The surface covered by this antibody Fv lay on mouse acyl-coenzyme A thioesterase 13. It comprised the N-terminal helix, which presented both hydrophobic and polar side chains, and the end of a neighbouring helix with the loop that followed it. All structures and outcomes here were computed rather than measured, so real binding may differ.

Target sequence: MSSMTQNLREVMKVMFKVPGFDRVLEKVTLVSAAPEKLICEMKVEEQHTNKLGTLHGGLTATLVDSISTMALMCTERGAPGVSVDMNITYMSPAKIGEEIVITAHILKQGKTLAFASVDLTNKTTGKLIAQGRHTKHLGN

Starting design: VH: QVQLQESGPGLVKPSETLSLTCTVSGFPVSQSFWHWVRQAPGKGLEWLGVILSGRATHYNTPFTSRLTISVDTSKNQFSLKLSSVTAADTAVYYCARWKLLLIQHWGQGTLVTVSS VL: EIVLTQSPDFQSVTPKEKVTITCRASQSIGEAFHWYQQKPDQSPKLLIKHATELVSGIPSRFSGSGSGTDFTLTINSLEAEDAATYYCQQNFQLPLTFGQGTKLEIK

Modelled complex:
């Protein structure tokens, strides 16, 4: 396991245990961290679901936001930025008890803007659950 | 490029609160993670803690009840408060930036003496 | 917490000689391990990251080796300007910890 992956796991423990909305991500685990690519996993549990027992669409959006932001922190610039635009296409449900894989890529990082993609897939079947795009402003 | 400068009182009385500020130039304080590290005279480096976001902190175990690290984005600063100080808290205090998950970009350090 | 133990604590060295400094971790930390140089009245400076990677701008006479629990910093031909205290540091887990330091002086 790379030192970047282990170090980012420690950071995630601190970030996701803070009281508040981001705590909803406390069950996310980091699989690997590399420049411009991040892979995480999460088991869908009752607290992650809508009233139909499937992964809440708002939590999918939160995963796109947060995991792509952590991928940015692994780049040379290392800045999390602020969100400008986020687009999410929902393609299939993820049911309680299923494990999902969240894969983030940094598609481009310019001086002022960064562009990321995030795919949510079923770990067992590989089926695409959702796909997100995230544009962030990096500041000066 | 990025510059860090510690400031605060050089002398603090026992039992009072040590308060330091790190002024960040050339980079938004909101866009990085920040550390405090200290070094007692003639001794080694001791990591105190880190702030990852406004409320996401982790403090070294001996300091969990006494240490507070915070960020002021309007002034582009982050700060340290250490309560109930004793002579054992006399040290040079450094602020530092976490870049690429490594401690890089250190301030010049400021000596704080705890004495009556 | 991960304890880093450096050896030696102090070494008096002759210019042009090869110098080695060791650091042992109390548990396996892979390559989440870094070396710093601190000259008198100065802030620490990162020399070697991830156990073996020389930081840009650091002279090639410095090198690092090791993985897991045993790590070595080598200065292949000591220069007078290398008189300093050297610290190892781990970021495998929080809290971050440093070794106790190794002071090098020129004979």
């Amino acid at each position: 396991m790379s030192s970047m992956t282990q170090n980012l796991r420690e950071v995630m423990k601190v970030m996701f245990k803070v009281p508040g909305f981001d705590r909803v991500l406390e069950k996310v685990t980091l699989v690997s961290a590399a420049p411009e690519k991040l892979i995480c996993e999460m088991k869908v549990e009752e607290q992650h679901t809508n009233k139909l027992g499937t992964l809440h669409g708002g939590l999918t959006a939160t995963l796109v936001d947060s995991i792509s932001t952590m991928a940015l922190m692994c780049t040379e610039r290392g800045a999390p930025g602020v969100s400008v635009d986020m687009n999410i296409t929902y393609m299939s449900p993820a049911k309680i008890g299923e494990e999902i894989v969240i894969t983030a890529h940094i598609l481009k990082q310019g001086k002022t803007l960064a562009f990321a993609s995030v795919d949510l897939t079923n770990k067992t079947t590989g089926k695409l659950i959702a796909q997100g795009r995230h544009t962030k402003h990096l500041g000066n | 490029q990025v510059q860090l400068q510690e400031s605060g009182p050089g002398l603090v009385k026992p039992s009072e609160t040590l308060s330091l500020t790190c002024t960040v130039s050339g980079f938004p304080v909101s866009q990085s993670f920040w550390h405090w590290v200290r070094q007692a005279p003639g001794k080694g480096l001791e990591w105190l803690g880190v702030i990852l976001s406004g409320r996401a902190t982790h403090y070294n175990t001996p300091f969990t009840s006494r240490l507070t690290i915070s960020v002021d984005t309007s002034k582009n600063q982050f700060s340290l408060k250490l309560s109930s100080v004793t002579a054992a808290d006399t040290a040079v205090y450094y602020c530092a930036r976490w870049k690429l998950l490594l401690i890089q970009h250190w301030g010049q350090g400021t000596l704080v003496t705890v004495s009556s | 917490e991960i304890v880093l133990t450096q050896s030696p604590d102090f070494q008096s060295v002759t210019p042009k000689e090869k110098v080695t400094i060791t650091c042992r971790a109390s548990q396996s930390i892979g390559e989440a391990f870094h070396w710093y140089q601190q000259k008198p009245d100065q802030s620490p400076k990162l020399l070697i990251k991830h156990a073996t990677e020389l930081v840009s701008g650091i002279p090639s006479r410095f090198s690092g080796s090791g993985s897991g629990t045993d790590f070595t910093l080598t200065i292949n031909s000591l220069e007078a300007e290398d008189a300093a205290t050297y610290y190892c540091q781990q970021n495998f887990q929080l809290p971050l910890t440093f070794g106790q330091g190794t002071k090098l002086e020129i004979k």

Numbering ran sequentially along each chain, without an antibody scheme. Binder residues are marked VH or VL, and unmarked residues belong to the target. Each step was compared with the template, the best design up to that point.

## Step 1: VH position 31

VH Q31L left predicted binding about the same. The glutamine had rested against target Pro80 and Gly81 and hydrogen-bonded to the Gly81 backbone. Leucine, lacking an amide, kept only the Pro80 contact. New hydrogen bonds from VH Lys99 and VH Leu101 may have compensated. The mutation was not kept.

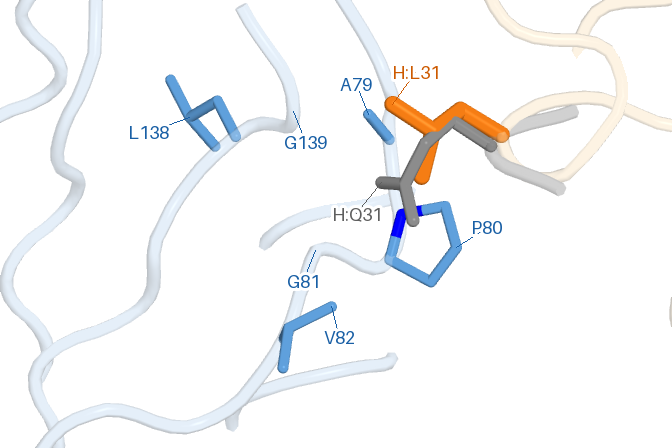
VH Q31L is shown with the old side chain gray, the new one orange and target residues, including Pro80 and Gly81, blue. Here and below, any dashes link polar atoms that lie close in one sampled model; a bond that most other predictions lack is treated as absent in the text.

## Step 2: Two phenylalanines

VH F33D with VL F92N had no clear predicted effect, and the template stayed. Aspartate gave up the ring's contacts with target Val11 and Met73, while asparagine only grazed Gln6, where VL Phe92 had packed and made a backbone hydrogen bond. The binder shifted and found contacts at Lys17, Pro80 and Gly139, possibly offsetting those losses.

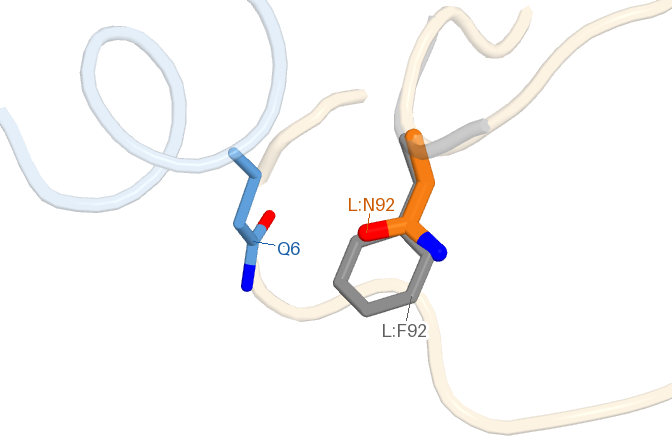
VL F92N is shown beside target Gln6.

## Step 3: CDR-H2 and CDR-L3

VH T57V, VL N91L and VL L94N together were predicted to weaken binding greatly and were discarded. The backbones of VL Asn91 and VL Leu94 had hydrogen-bonded to target Asn7 and Glu10, while VH Thr57 had brushed Val14. The variant could not be placed reliably, so its contacts offered no explanation.

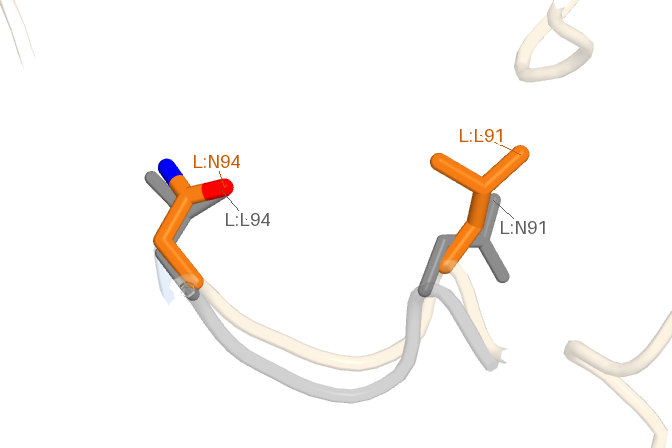
VL N91L and VL L94N are shown with the old binder overlaid on the new pose and no target residue close enough to draw.

## Step 4: Both CDR3 loops

For VH K99L with VL N91T, the predicted effect was neutral, and the template was retained. Leucine traded a salt bridge with target Glu76 for packing against Cys74, and threonine maintained a hydrogen bond to Asn7. The salt bridge therefore seemed replaceable.

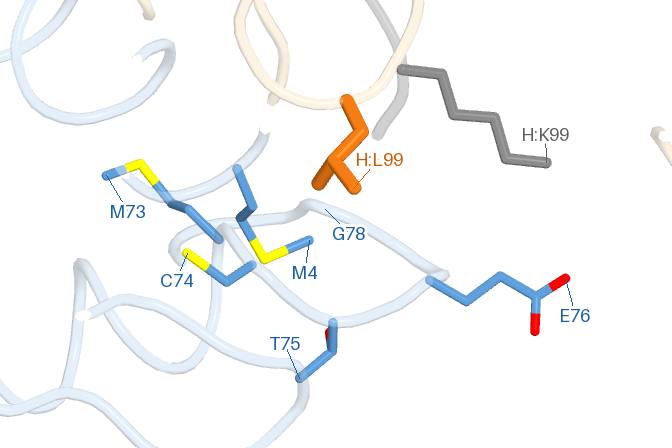
VH K99L is shown near target Met73, Cys74, Thr75 and Glu76.

## Step 5: VH position 55

VH R55M made little difference to predicted binding and was set aside. Arginine had skimmed target Val18 and Pro19, and methionine skimmed Met15. At this edge of the interface, the positive charge apparently mattered little.

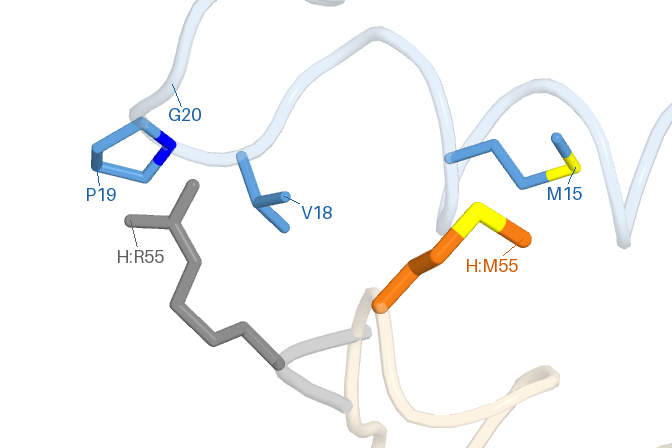
VH R55M is shown with target Met15, Val18, Pro19 and Gly20.

## Step 6: Two lysines in VL

With VL E31K and VL Q93K, predicted binding hardly moved, and the template stood. The first position remained marginal to target Ser3, and the second still lay against Glu10. Lysine could complement that glutamate's charge, but no salt bridge appeared.

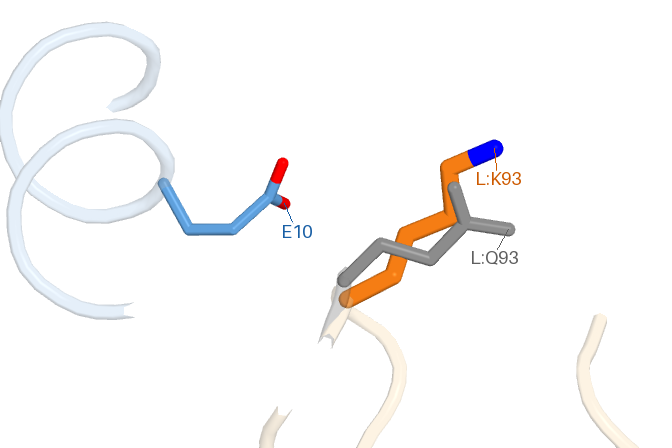
VL Q93K is shown beside target Glu10.

## Step 7: VH position 28

VH P28N was predicted neither to strengthen nor to weaken binding, and was not adopted. Proline had made no lasting contact, whereas asparagine formed a backbone-to-backbone hydrogen bond with target Asn140. Chain ends are often mobile, which may have limited the value of a bond to this last residue.

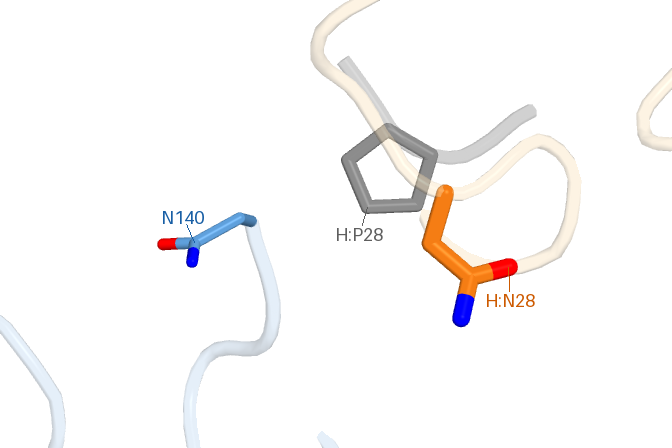
VH P28N is shown beside target Asn140.

## Step 8: VH positions 33 and 100

The predicted effect of VH F33H with VH L100Q was strongly negative, and both were dropped. Histidine held on to target Met73 but lost Val11. Leucine had only brushed Cys74 and Thr75, whereas glutamine hydrogen-bonded to the Thr75 backbone and pressed against Thr75 and Glu76. Removing water from two more polar side chains may have cost more than the new contacts repaid.

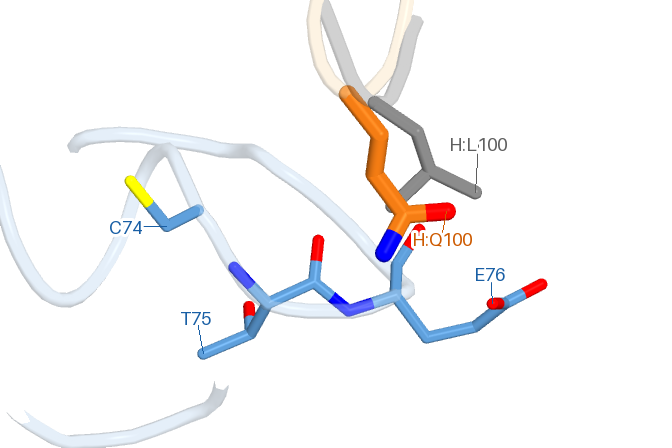
VH L100Q is shown with target Cys74, Thr75 and Glu76.

## Step 9: VL positions 32 and 93

VL A32V with VL Q93K was predicted to strengthen binding slightly, and this variant became the template. Alanine had scarcely reached target Ser3, but the larger valine fitted against Ser3 and Gln6. Lysine lay against Glu10 as glutamine had. Since the lysine had also appeared in the neutral step 6, valine seemed the likelier contributor, though it was not tested alone.

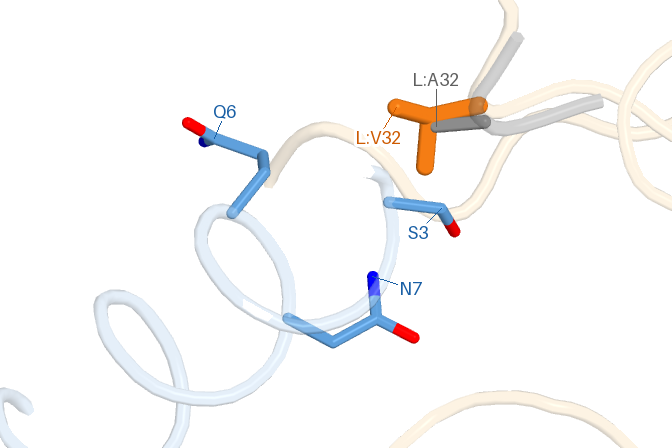
VL A32V is shown with target Ser3, Gln6 and Asn7.

## Step 10: VH positions 28 and 57

VH P28T with VH T57N had a negative predicted effect and was rejected. Threonine turned proline's faint contact with target Asn140 into hydrogen bonding. Asparagine, however, lost the backbone hydrogen bond from VH Thr57 to Lys17, and VH Leu52, VH Ala56 and VH His58 all stopped packing against Val14. Bonds to the target's tail seemed a poor exchange for that hold on the helix.

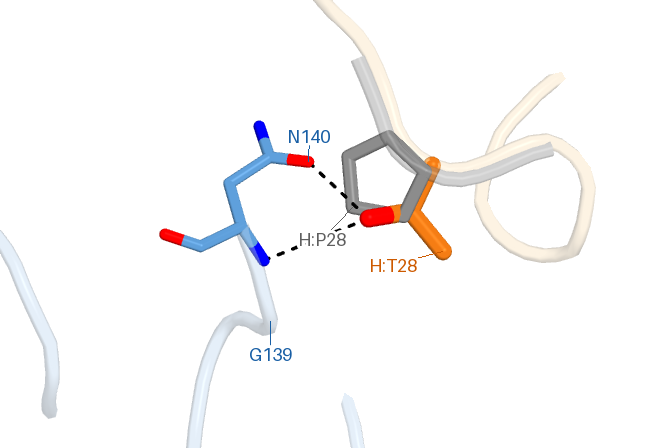
VH P28T is shown with target Gly139 and Asn140.

## Step 11: CDR-H2, CDR-L1 and CDR-L3

For VH S53P, VL G30D and VL N91T, the predicted effect was positive, and all three entered the template. Serine had made no stable contact, whereas proline set its nonpolar ring against target Pro80. VL position 30 stayed out of steady contact, and VL Thr91 kept the backbone hydrogen bond to Asn7 while losing the side-chain one. The proline packing was a plausible cause, but no variant isolated it.

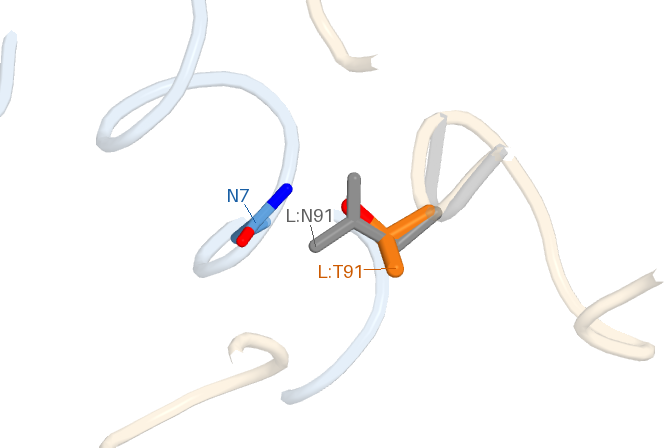
VL N91T is shown beside target Asn7.

## Step 12: All three VH CDRs

VH F33Y, VH H58Y and VH L100H were predicted to weaken binding sharply, and none was kept. VH Tyr33 preserved the contacts with target Val11 and Met73, while VH Tyr58 stayed on Val14 but lost the hydrogen bond to Lys17. VH position 100 left Asn7 to hydrogen-bond with Glu76. As in step 8, a polar residue there engaged the target's loop in a much poorer variant, although the accompanying mutations could have been responsible.

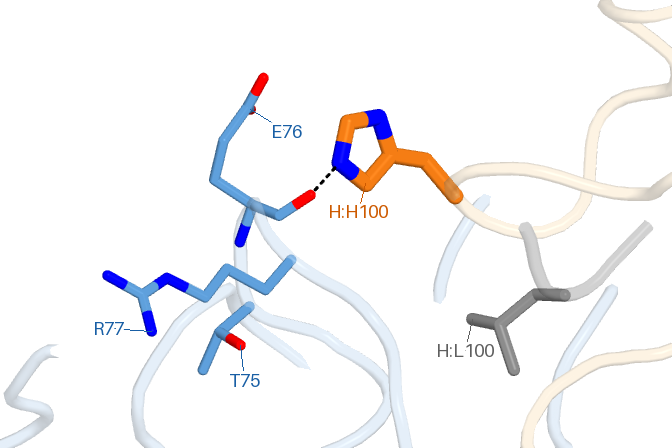
VH L100H is shown near target Thr75, Glu76 and Arg77, with the old binder overlaid on the new pose.

## Step 13: VH position 55 again

Predicted binding was essentially unchanged by VH R55G, so the template remained. Neither arginine nor glycine made lasting contact with the target, in keeping with the tolerance seen in step 5.

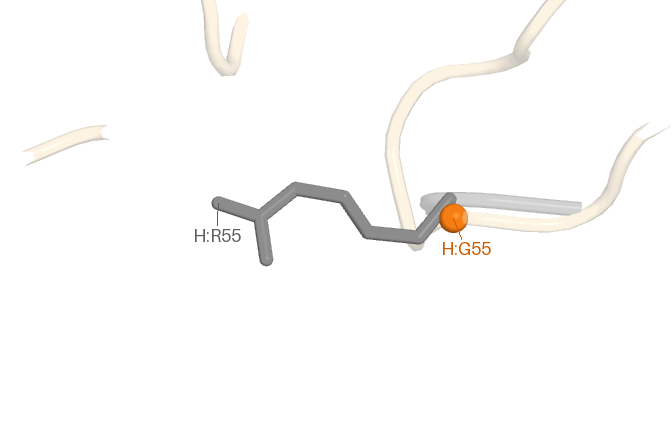
VH R55G is shown with no target residue near enough to draw.

## Step 14: VH position 33

VH F33E had a roughly neutral predicted effect and was not carried forward. Glutamate only grazed target Val11, where phenylalanine had covered Val11 and Met73. VH Leu100 picked up contacts with Met73 and Asn7, suggesting that it partly stood in for the missing ring.

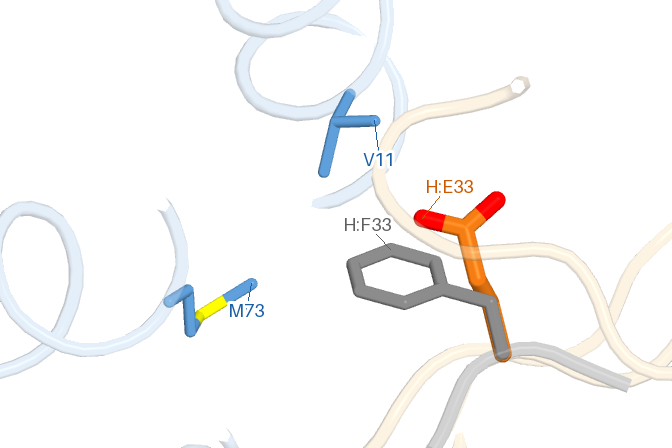
VH F33E is shown with target Val11 and Met73.

## Step 15: VL positions 32 and 92

VL V32S with VL F92Y was predicted to weaken binding, and the template stayed. Serine replaced valine's packing against target Ser3 and Gln6 with a hydrogen bond to Ser3, and VL His50 also lost its packing there. Tyrosine reproduced phenylalanine's contacts with Gln6. Looser packing at the start of the helix was thus the likelier cause, consistent with step 9.

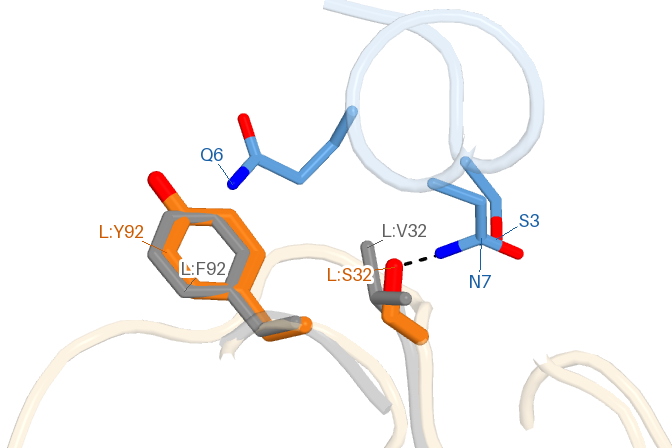
VL F92Y and VL V32S are shown with target Ser3, Gln6 and Asn7.

## Step 16: VH position 98

VH W98A was predicted to strengthen binding and was kept. The tryptophan had touched target Val11 in the starting design but had no steady contact in this template, and neither did alanine. Elsewhere, VH Leu100 gained packing against Leu8 and Val11, and VH Arg97 hydrogen-bonded to the Arg77 backbone. Removing the bulky ring probably let CDR-H3 settle more closely.

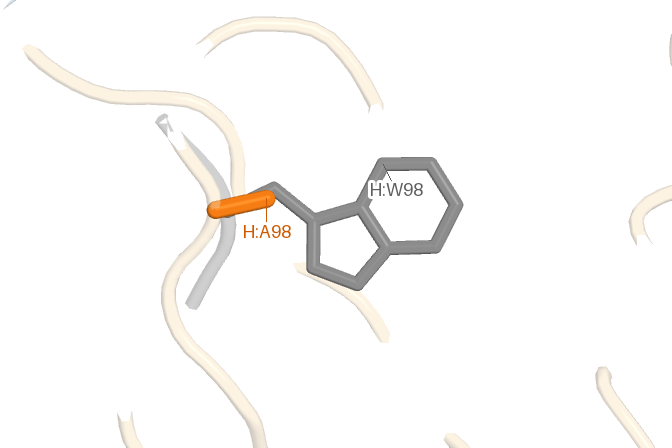
VH W98A is shown with no target residue near enough to draw.

## What the predictions favored

The step 16 variant was the best overall, carrying VH S53P and W98A with VL G30D, A32V, N91T and Q93K. Its interface was modelled with confidence, and the combined predicted effect relative to the start was strongly positive.

Final design: VH: QVQLQESGPGLVKPSETLSLTCTVSGFPVSQSFWHWVRQAPGKGLEWLGVILPGRATHYNTPFTSRLTISVDTSKNQFSLKLSSVTAADTAVYYCARAKLLLIQHWGQGTLVTVSS VL: EIVLTQSPDFQSVTPKEKVTITCRASQSIDEVFHWYQQKPDQSPKLLIKHATELVSGIPSRFSGSGSGTDFTLTINSLEAEDAATYYCQQTFKLPLTFGQGTKLEIK

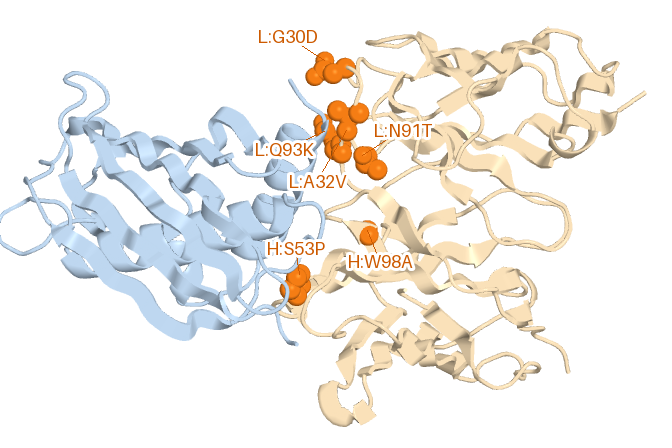
The final complex is shown with the target pale blue, the binder pale orange and side chains that differ from the start as orange spheres.

The predictions favored close nonpolar packing along the target's N-terminal helix: VL Val32 at Ser3 and Gln6, VH Leu100 and VH Leu101 around Asn7 and Val11, and VH Leu52 at Val11 and Val14. Hydrogen bonds lined this strip, from VL His50 to Ser3, VL Thr91 to Asn7, VH His58 to Lys17, and the CDR-L3 backbone to Gln6 and Glu10. VH Gln31 and VH Pro53 covered Pro80. A small side chain at VH position 98 was the only gain traced to a single mutation.

VH positions 31, 55 and 99 tolerated the replacements tried, and VH position 33 accepted acidic residues despite its hydrophobic partners. The predictions disfavored variants with polar residues at VH position 100 or VL position 32, replacements of VH Thr57, or VL N91L with VL L94N, although each was tested only alongside other mutations. Overall, they favored a snug fit to the helix over extra hydrogen bonds to Thr75, Glu76 or the target's tail.